Substitutions in a minibinder against geranylfarnesyl diphosphate synthase

An arginine in a loop, flanked by other basic residues and a pair of glycines, is the landmark of this site on the target, the chloroplastic geranylfarnesyl diphosphate synthase of Leucosceptrum canum. Nearby helices supply a more hydrophobic surface. All structures here are modelled, and every verdict on binding is a prediction from those models rather than a measurement.

Target sequence: SDSAHSHQAKPHVRNAQFDFKAYMLEKITAVNQALDAALPVREPVKIHEAMRYSLLLGGKRICPIVCLAACHLVGGDESTAMPSAAALEMIHAMSLMHDDLPCMDNDDLRRGRPSNHVVFGEGATVLAGYALIARAFEHIATATQGVGPGKILRVIGELAQLIGAEGVVGGQVVDLRCGGEGQMAIGLEQLEYIHLHKTAASVEASAVAGAVLGGASEEEIERLRKYSRSAGLLFQVVDDILDVTKSSEELGKTAGKDLAAGKTTYPKLLGMEKSREMAEKLKREAQEQLLGFDPIKAAPLIALVDFIAYRDK

Starting 63-residue minibinder: MLPPESYIRQAIFRDFKELIKDFTDMTKEEAKKLQKIVAKTDFTPEEREELMKMLEEVIEEED

The two are predicted to dock like this:
Amino acid sequence: SDSAHSHQAKPHVRNAQFDFKAYMLEKITAVNQALDAALPVREPVKIHEAMRYSLLLGGKRICPIVCLAACHLVGGDESTAMPSAAALEMIHAMSLMHDDLPCMDNDDLRRGRPSNHVVFGEGATVLAGYALIARAFEHIATATQGVGPGKILRVIGELAQLIGAEGVVGGQVVDLRCGGEGQMAIGLEQLEYIHLHKTAASVEASAVAGAVLGGASEEEIERLRKYSRSAGLLFQVVDDILDVTKSSEELGKTAGKDLAAGKTTYPKLLGMEKSREMAEKLKREAQEQLLGFDPIKAAPLIALVDFIAYRDK
Amino acid sequence: MLPPESYIRQAIFRDFKELIKDFTDMTKEEAKKLQKIVAKTDFTPEEREELMKMLEEVIEEED
């Protein structure tokens, strides 16, 4: 199909035989089914219901899909990576539900539904998030089939490092200090640090987990780290661009407001034109890391970057 | 609070809805293929109708 009717520059059409839209719907269905199976309701019931509420609240499921696609890319069986894909989404759900807490971002809505703490209370939300992290690593350790324990231990170690104090948590700490009124303005270097540690680390953990379980060489793992870092930054640059354009449309143009007005974003630092140029550069860099792999197997990760770059949400 | 099985159905429904909204430049052929996937997925009649309507709008725009 010709993308001439896009509001942006026409994207390069990649592998017209790959049906990305059907792929995404099918993988989201499989991921949700795996999540449901990995976290049945048990005693204590309230905590398990709180965990399931956030885990099954939904999402684009980018990280688990990256995990499965990376595993397949390097020659592995996606079924081997599914426990890690589910675990990544458990960690993602925990981070979002904890970020919504009154002591954090203080958000009462998530994806148009009440936040976990609104439904279950703050205490249950804290406990459910704690339980989700524990369940995630338990699931990787006990449910992963088709590979030896060395690869499983490597996945656990990689994920723990990337989501820990020097990874995602480290990024969140800096992000919280840079938000709010009266905070010192930050430059591009600090903004990139926040996004590399907060968002890109999750994408990196996903790709690395899949690659390890698929039997990737260290060189292949390194290319997928670079893919993931570029894709993660791209996601954030596009999010920032969309926040500006959607806020203008929703409020009848340039309401010039909101809680995020005090937060440094790429458009604030670079302007909209350079932010869009950065997005295009990051897209190309991510896709370049996939050169040299089987183009049929790479098609999902190539198309995912196009989707991230040109999405309307 | 809803039963556990309705959570998974609702999650899949919300995910389909958001993805379909985010897909740009969807062709009629793509929309018809997605309708087949929606038809095979366990949704309530209301949920299925909503997703089918979103996809039918794509199919009908060029007619």
């Amino acid at each position: 199909s010709d993308s001439a009717h896009s509001h942006q520059a026409k994207p390069h059409v990649r592998n017209a035989q790959f049906d990305f839209k059907a792929y995404m719907l099918e993988k989201i269905t499989a991921v949700n089914q795996a999540l449901d199976a990995a976290l049945p309701v048990r005693e204590p019931v309230k905590i398990h219901e709180a965990m399931r509420y956030s885990l099954l609240l939904g999402g684009k499921r980018i990280c688990p899909i990256v995990c499965l696609a990376a595993c397949h890319l390097v020659g592995g069986d996606e079924s081997t990576a599914m426990p890690s894909a589910a675990a990544l989404e458990m960690i993602h759900a925990m981070s979002l539900m904890h970020d919504d807490l009154p002591c954090m971002d203080n958000d009462d809505l998530r994806r148009g539904r009440p936040s976990n703490h609104v439904v279950f209370g703050e205490g249950a939300t804290v406990l459910a998030g704690y339980a989700l992290i524990a369940r995630a690593f338990e699931h990787i350790a006990t449910a992963t089939q088709g590979v030896g324990p060395g690869k499983i231990l490597r996945v656990i170690g990689e994920l723990a490092q990337l989501i820990g104090a020097e990874g995602v948590v480290g990024g969140q700490v800096v992000d919280l200090r840079c938000g709010g009124e009266g905070q010192m303005a930050i430059g591009l270097e600090q903004l990139e640090y926040i996004h590399l540690h907060k968002t890109a680390a999750s994408v990196e953990a996903s790709a690395v987990a899949g690659a390890v379980l698929g039997g990737a060489s260290e060189e292949e793992i390194e290319r997928l780290r670079k893919y993931s870092r570029s894709a993660g930054l791209l996601f954030q640059v596009v999010d920032d661009i969309l926040d500006v354009t959607k806020s203008s449309e929703e409020l009848g143009k340039t309401a010039g407001k909101d809680l995020a007005a005090g937060k440094t974003t790429y458009p604030k630092l670079l302007g909209m034109e350079k932010s869009r140029e950065m997005a295009e550069k990051l897209k190309r860099e991510a896709q370049e890391q996939l050169l040299g792999f089987d183009p049929i197997k790479a098609a999902p990760l190539i198309a995912l970057v196009d989707f991230i770059a040109y999405r309307d949400k | 609070m809803l039963p556990p099985e309705s959570y998974i159905r609702q999650a899949i429904f919300r995910d389909f809805k958001e993805l379909i909204k985010d897909f740009t430049d969807m062709t009629k052929e793509e929309a018809k293929k997605l309708q087949k996937i929606v038809a095979k997925t366990d949704f309530t009649p209301e949920e299925r109708e909503e997703l089918m309507k979103m996809l039918e709008e794509v199919i009908e725009e060029e007619d």

That arginine is target R111. The binder's first helix offers it D15 and E18 and lays L19 against target M24, L25 and I28, while the second helix covers target A22. Below, target residues are always marked as such, and all others belong to the binder.

Trial 1. I8E/D15I/L19P is far inferior to the starting design by the score. The variant has no reliable pose, so any explanation rests on the old contacts. D15I removes the carboxylate that pairs with target R61 and R111, I8E puts an acid near target D36, and L19P places a helix breaker at a hydrophobic contact. Any of these could be responsible.

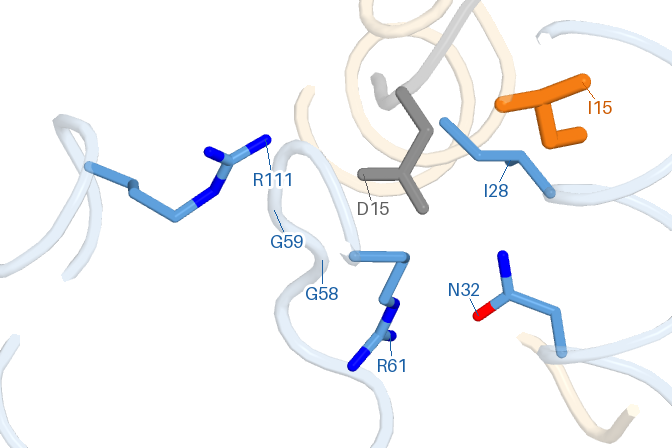
D15I is overlaid on the earlier pose, with the old side chain gray, the new one orange and target residues, including N32, R61 and R111, blue. These views use one predicted model apiece and draw its polar contacts as dashes; a bond that most other predictions lack is treated as absent in the text.

Trial 2. E18Q/L19V/F23M underperforms the start badly in silico. The substitutions look mild, yet the binder can no longer be placed with confidence. Glutamine cannot keep the salt bridge to target R111, valine has less reach toward target M24, L25 and I28, and methionine lacks the ring that rests on target K21 and F307.

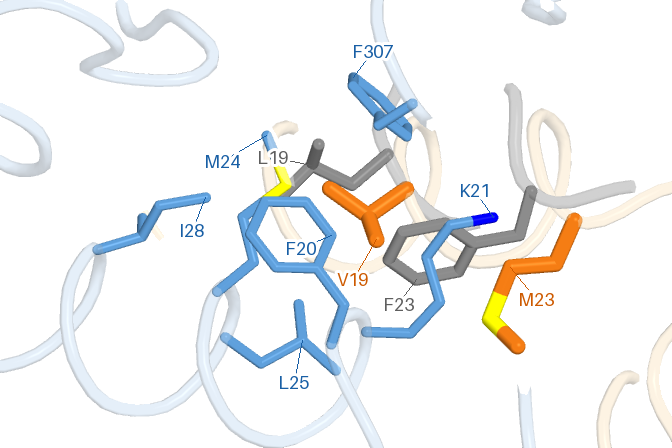
L19V and F23M are shown with target K21, M24, L25, I28 and F307.

Trial 3. P4I/K33R/L34F is predicted to be very damaging. In the start, P4 lies against target V41, K33 pairs with target D19, and L34 sits on target K21, A22 and L25. Phenylalanine might crowd that last spot, but without a dependable pose this remains a guess.

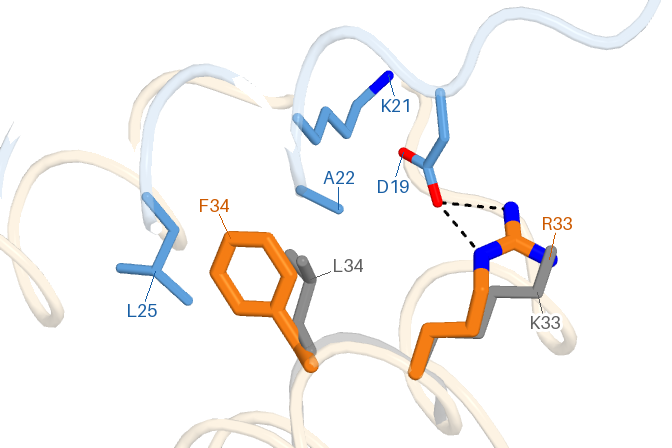
L34F and K33R appear beside target D19, K21, A22 and L25.

Trial 4. F16L/E18D/F23R is expected to hurt greatly, leaving the start as the running best. No convincing complex emerges. The side chains facing target L25 and R111 both shrink, and F23R brings a positive charge toward target K21, where repulsion is plausible.

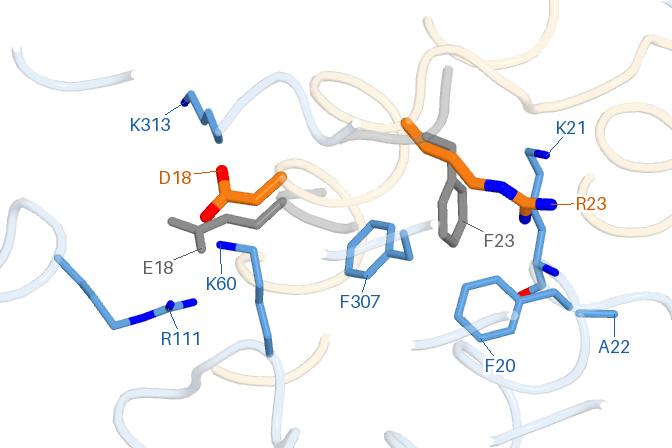
F23R and E18D are laid onto the earlier pose near target K21, K60, R111 and F307.

Trial 5. I12T/F16Y/K21E outperforms the start in silico and becomes the running best. T12 hydrogen-bonds to target N32, which isoleucine only leaned on. Y16 keeps the ring against target L25 and adds hydrogen bonds to that residue's backbone and to target T29. Binder position 21 gives up a faint contact with target D312, while D25 gains a salt bridge to target K21. The two new hydroxyls are a plausible source of the gain, though neither is tested alone.

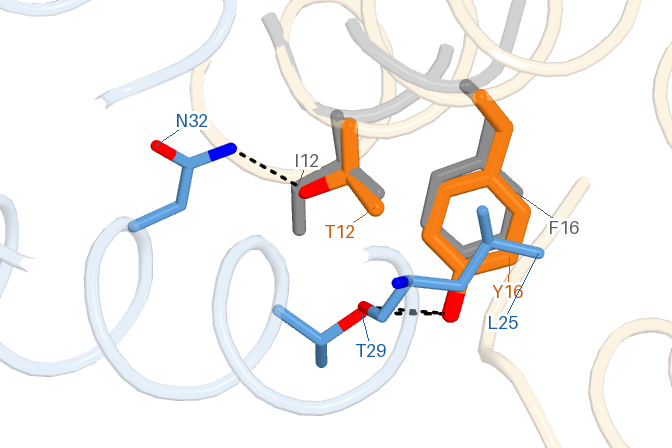
F16Y and I12T are shown with target L25, T29 and N32.

Trial 6. L19G/L34E/I37L is far inferior to the running best by the score. Glycine deletes a hydrophobic side chain and tends to loosen helices, glutamate brings charge beside target L25, and I37L reshapes the residue covering target A22 and E26. The model settles on no trustworthy pose that could separate these effects.

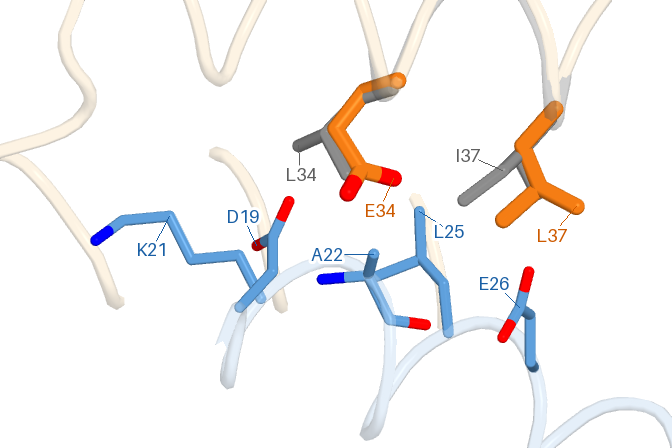
L34E and I37L are superimposed on the earlier pose beside target K21, A22, L25 and E26.

Trial 7. D15A/D22F/L34K underperforms by a wide margin in silico. Its placement is uncertain, but alanine cannot reproduce D15's hydrogen bonds to target N32 and the target G59 backbone, or its salt bridge to target R111. D22F also removes the partner of target K60, so the basic loops probably lose much of their charge complement.

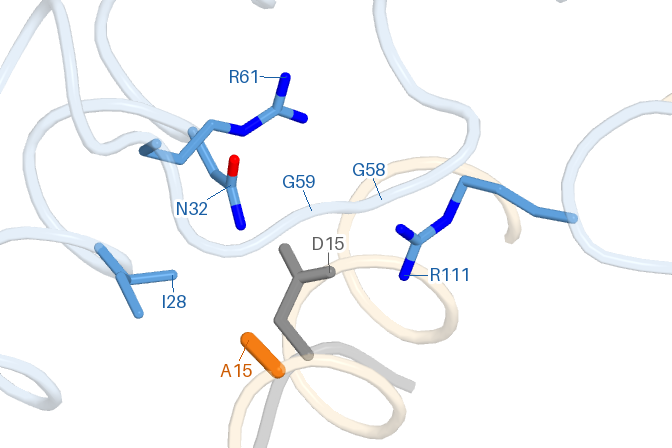
D15A is drawn among target I28, N32, G58, G59, R61 and R111.

Trial 8. M1G/R14Q/E18W is expected to hurt, though less severely. G1 loses the packing on target E49 and F120, and Q14 loses hydrogen bonds to the backbone of target L56 and L57. W18 exchanges the salt bridge with target R111 for contact with target K313. Y16 also loses its bond to the target L25 backbone. The new packing apparently does not repay these losses.

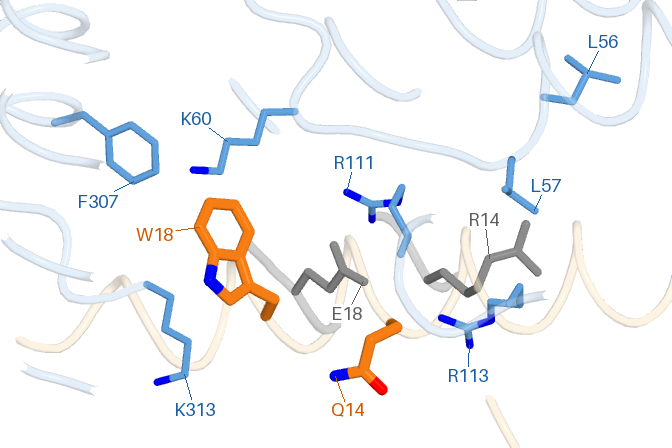
E18W and R14Q appear with target L56, L57, R111, R113 and K313.

Trial 9. E18I/F23L/T41G is predicted to be strongly damaging. I18 lies against target K60 and R111 but cannot balance their charge, while L23 still reaches target K21 and F307. G41 drops a marginal contact with target T29, and K33 loses its pairing with target D19. The lost salt bridges are a likely cost, although leucine may also fit less well than the ring.

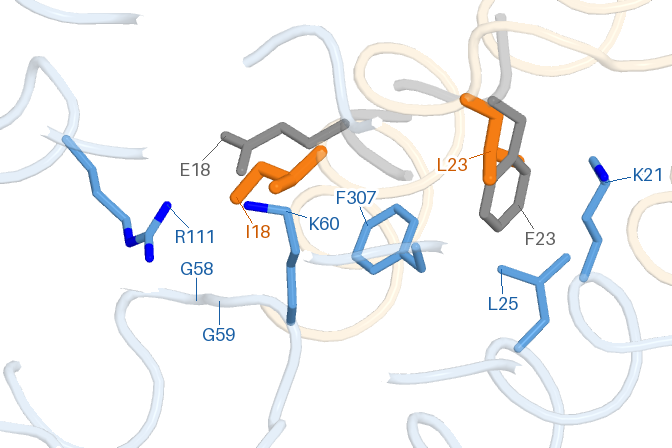
F23L and E18I are shown near target K21, K60, R111 and F307.

Trial 10. I8P/Q10H/R14M/K33R is superior by the score, and all four substitutions are carried forward. P8 keeps contact with target D36 and adds target L56, perhaps because proline is easier to accommodate early in a helix. M14 forfeits the hydrogen bonds to the target backbone but removes a positive charge near target R113, which H10 now grazes. R33 still pairs with target D19, so K33R alone is unlikely to explain trial 3. Elsewhere, Y7 gains packing on target Y53, T12 meets target T29 and E18 pairs with target K60, while T24 leaves target D312.

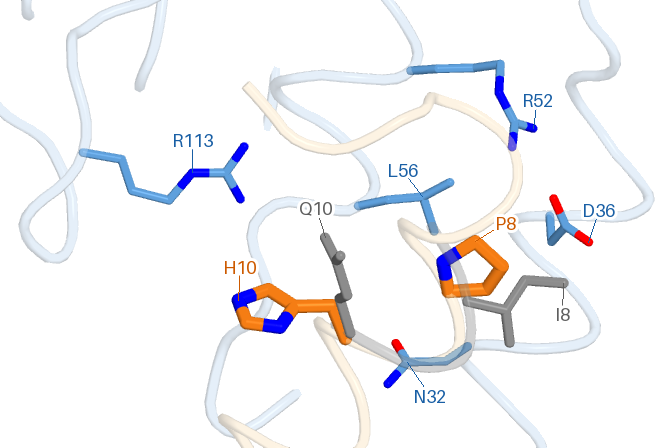
I8P and Q10H are drawn with target N32, D36, R52, L56 and R113.

Trial 11. Y7H/P8I/F23L heavily underperforms the new running best in silico. Tyrosine spans target R52, Y53 and L56, whereas histidine only brushes the last of these. I8 contacts target N32 and D36 but not target L56, and L23 keeps the same partners as F23. T12 and L19 lose their packing on target T29 and I28 respectively, suggesting that the helix sits less snugly.

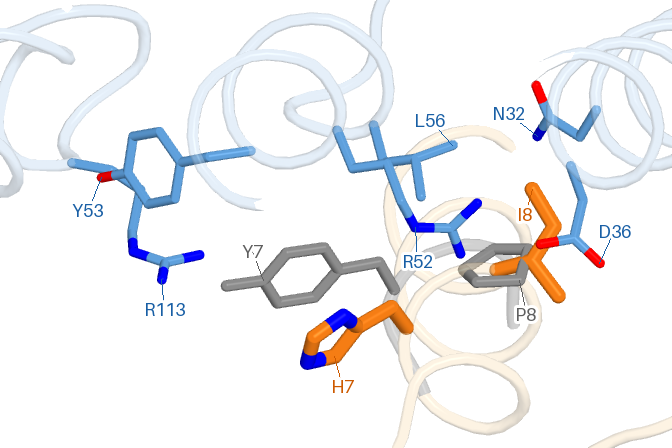
P8I and Y7H appear beside target N32, D36, R52, Y53 and L56.

Trial 12. E18L/F23E/D25E/K40R is expected to hurt a great deal. L18 rests on target G59 and K60 in place of the salt bridges, E23 no longer packs against target F307, and neither E25 nor R40 holds a lasting contact. D15 and D22 also lose their pairings with target R111 and K60, so the damage seems to spread through the charged network.

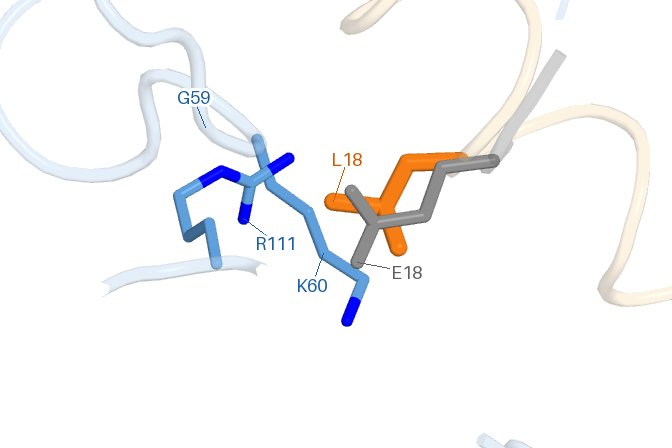
E18L is shown with target G59, K60 and R111.

Trial 13. L34A/E56Q/E60D is predicted to be advantageous and becomes the running best. Alanine gives up leucine's packing on target K21 and A22 and only skims target L25. Positions 56 and 60, on the third helix, have no stable target contact before or after. The contacts do not explain this gain, but they suggest that L34 is dispensable.

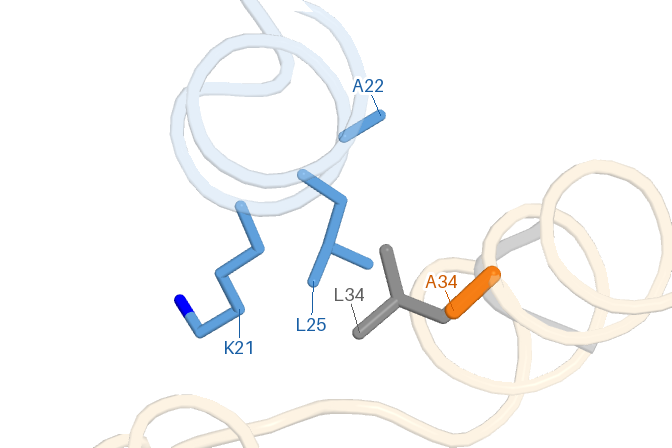
L34A is drawn next to target K21, A22 and L25.

Trial 14. With A11L/E30Y/T41I, the design is far inferior by the score. A11 sits close to target N32, L56 and G58, where leucine may not fit, and E30Y removes a salt bridge to target K21. T41 had only a light contact with target T29. No reliable pose is available to check these ideas.

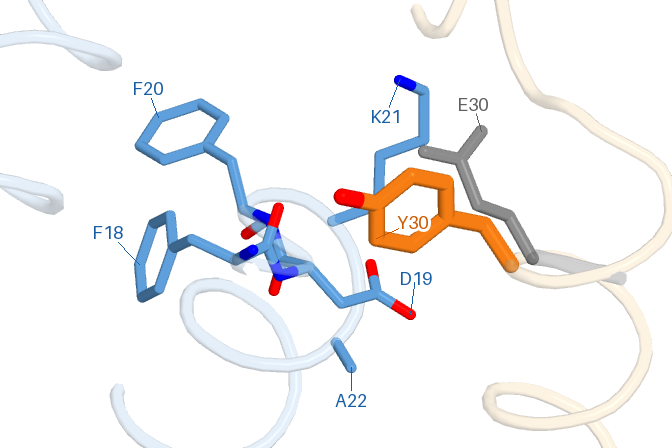
E30Y is overlaid on the earlier pose near target D19, K21 and A22.

Trial 15. E5Q/P8K/A34E is predicted to be highly damaging. The binder again lacks a credible placement. E5 has no steady partner, so suspicion falls on the new charges at positions 8 and 34, beside target L56 and L25 respectively.

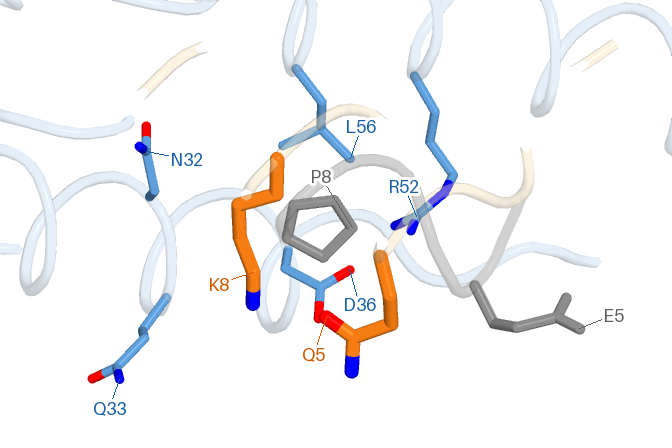
P8K and E5Q appear with target N32, Q33, D36, R52 and L56.

The overall best is the design from trial 13. It carries I8P/Q10H/I12T/R14M/F16Y/K21E/K33R/L34A/E56Q/E60D, is far superior to the start by the score, and has a confidently predicted interface.

Final sequence: MLPPESYPRHATFMDYKELIEDFTDMTKEEAKRAQKIVAKTDFTPEEREELMKMLQEVIDEED

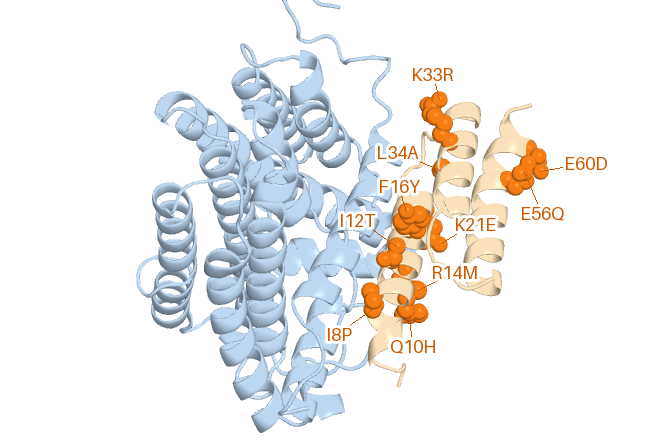
The whole final complex shows the target in pale blue, the binder in pale orange and the side chains that differ from the start as orange spheres.

The predictions favor a first helix that matches each stretch of the site. Acids at 15, 18 and 22 meet target R111 and K60. L19 and the aromatic F23 just beyond the helix cover target M24, L25, I28 and F307. Hydroxyls at 12 and 16 bond to target N32 and T29, while Y7 and a compact P8 rest on target L56. At the edge, D25 and E30 pair with target K21, and a base at 33 pairs with target D19.

Because every trial combines substitutions, the cautions are inferences. The predictions disfavor neutralizing the interface acids, shrinking Y7 or L19, replacing F23, enlarging A11, and putting charge at 8 or 34. At 34, alanine appears to be enough.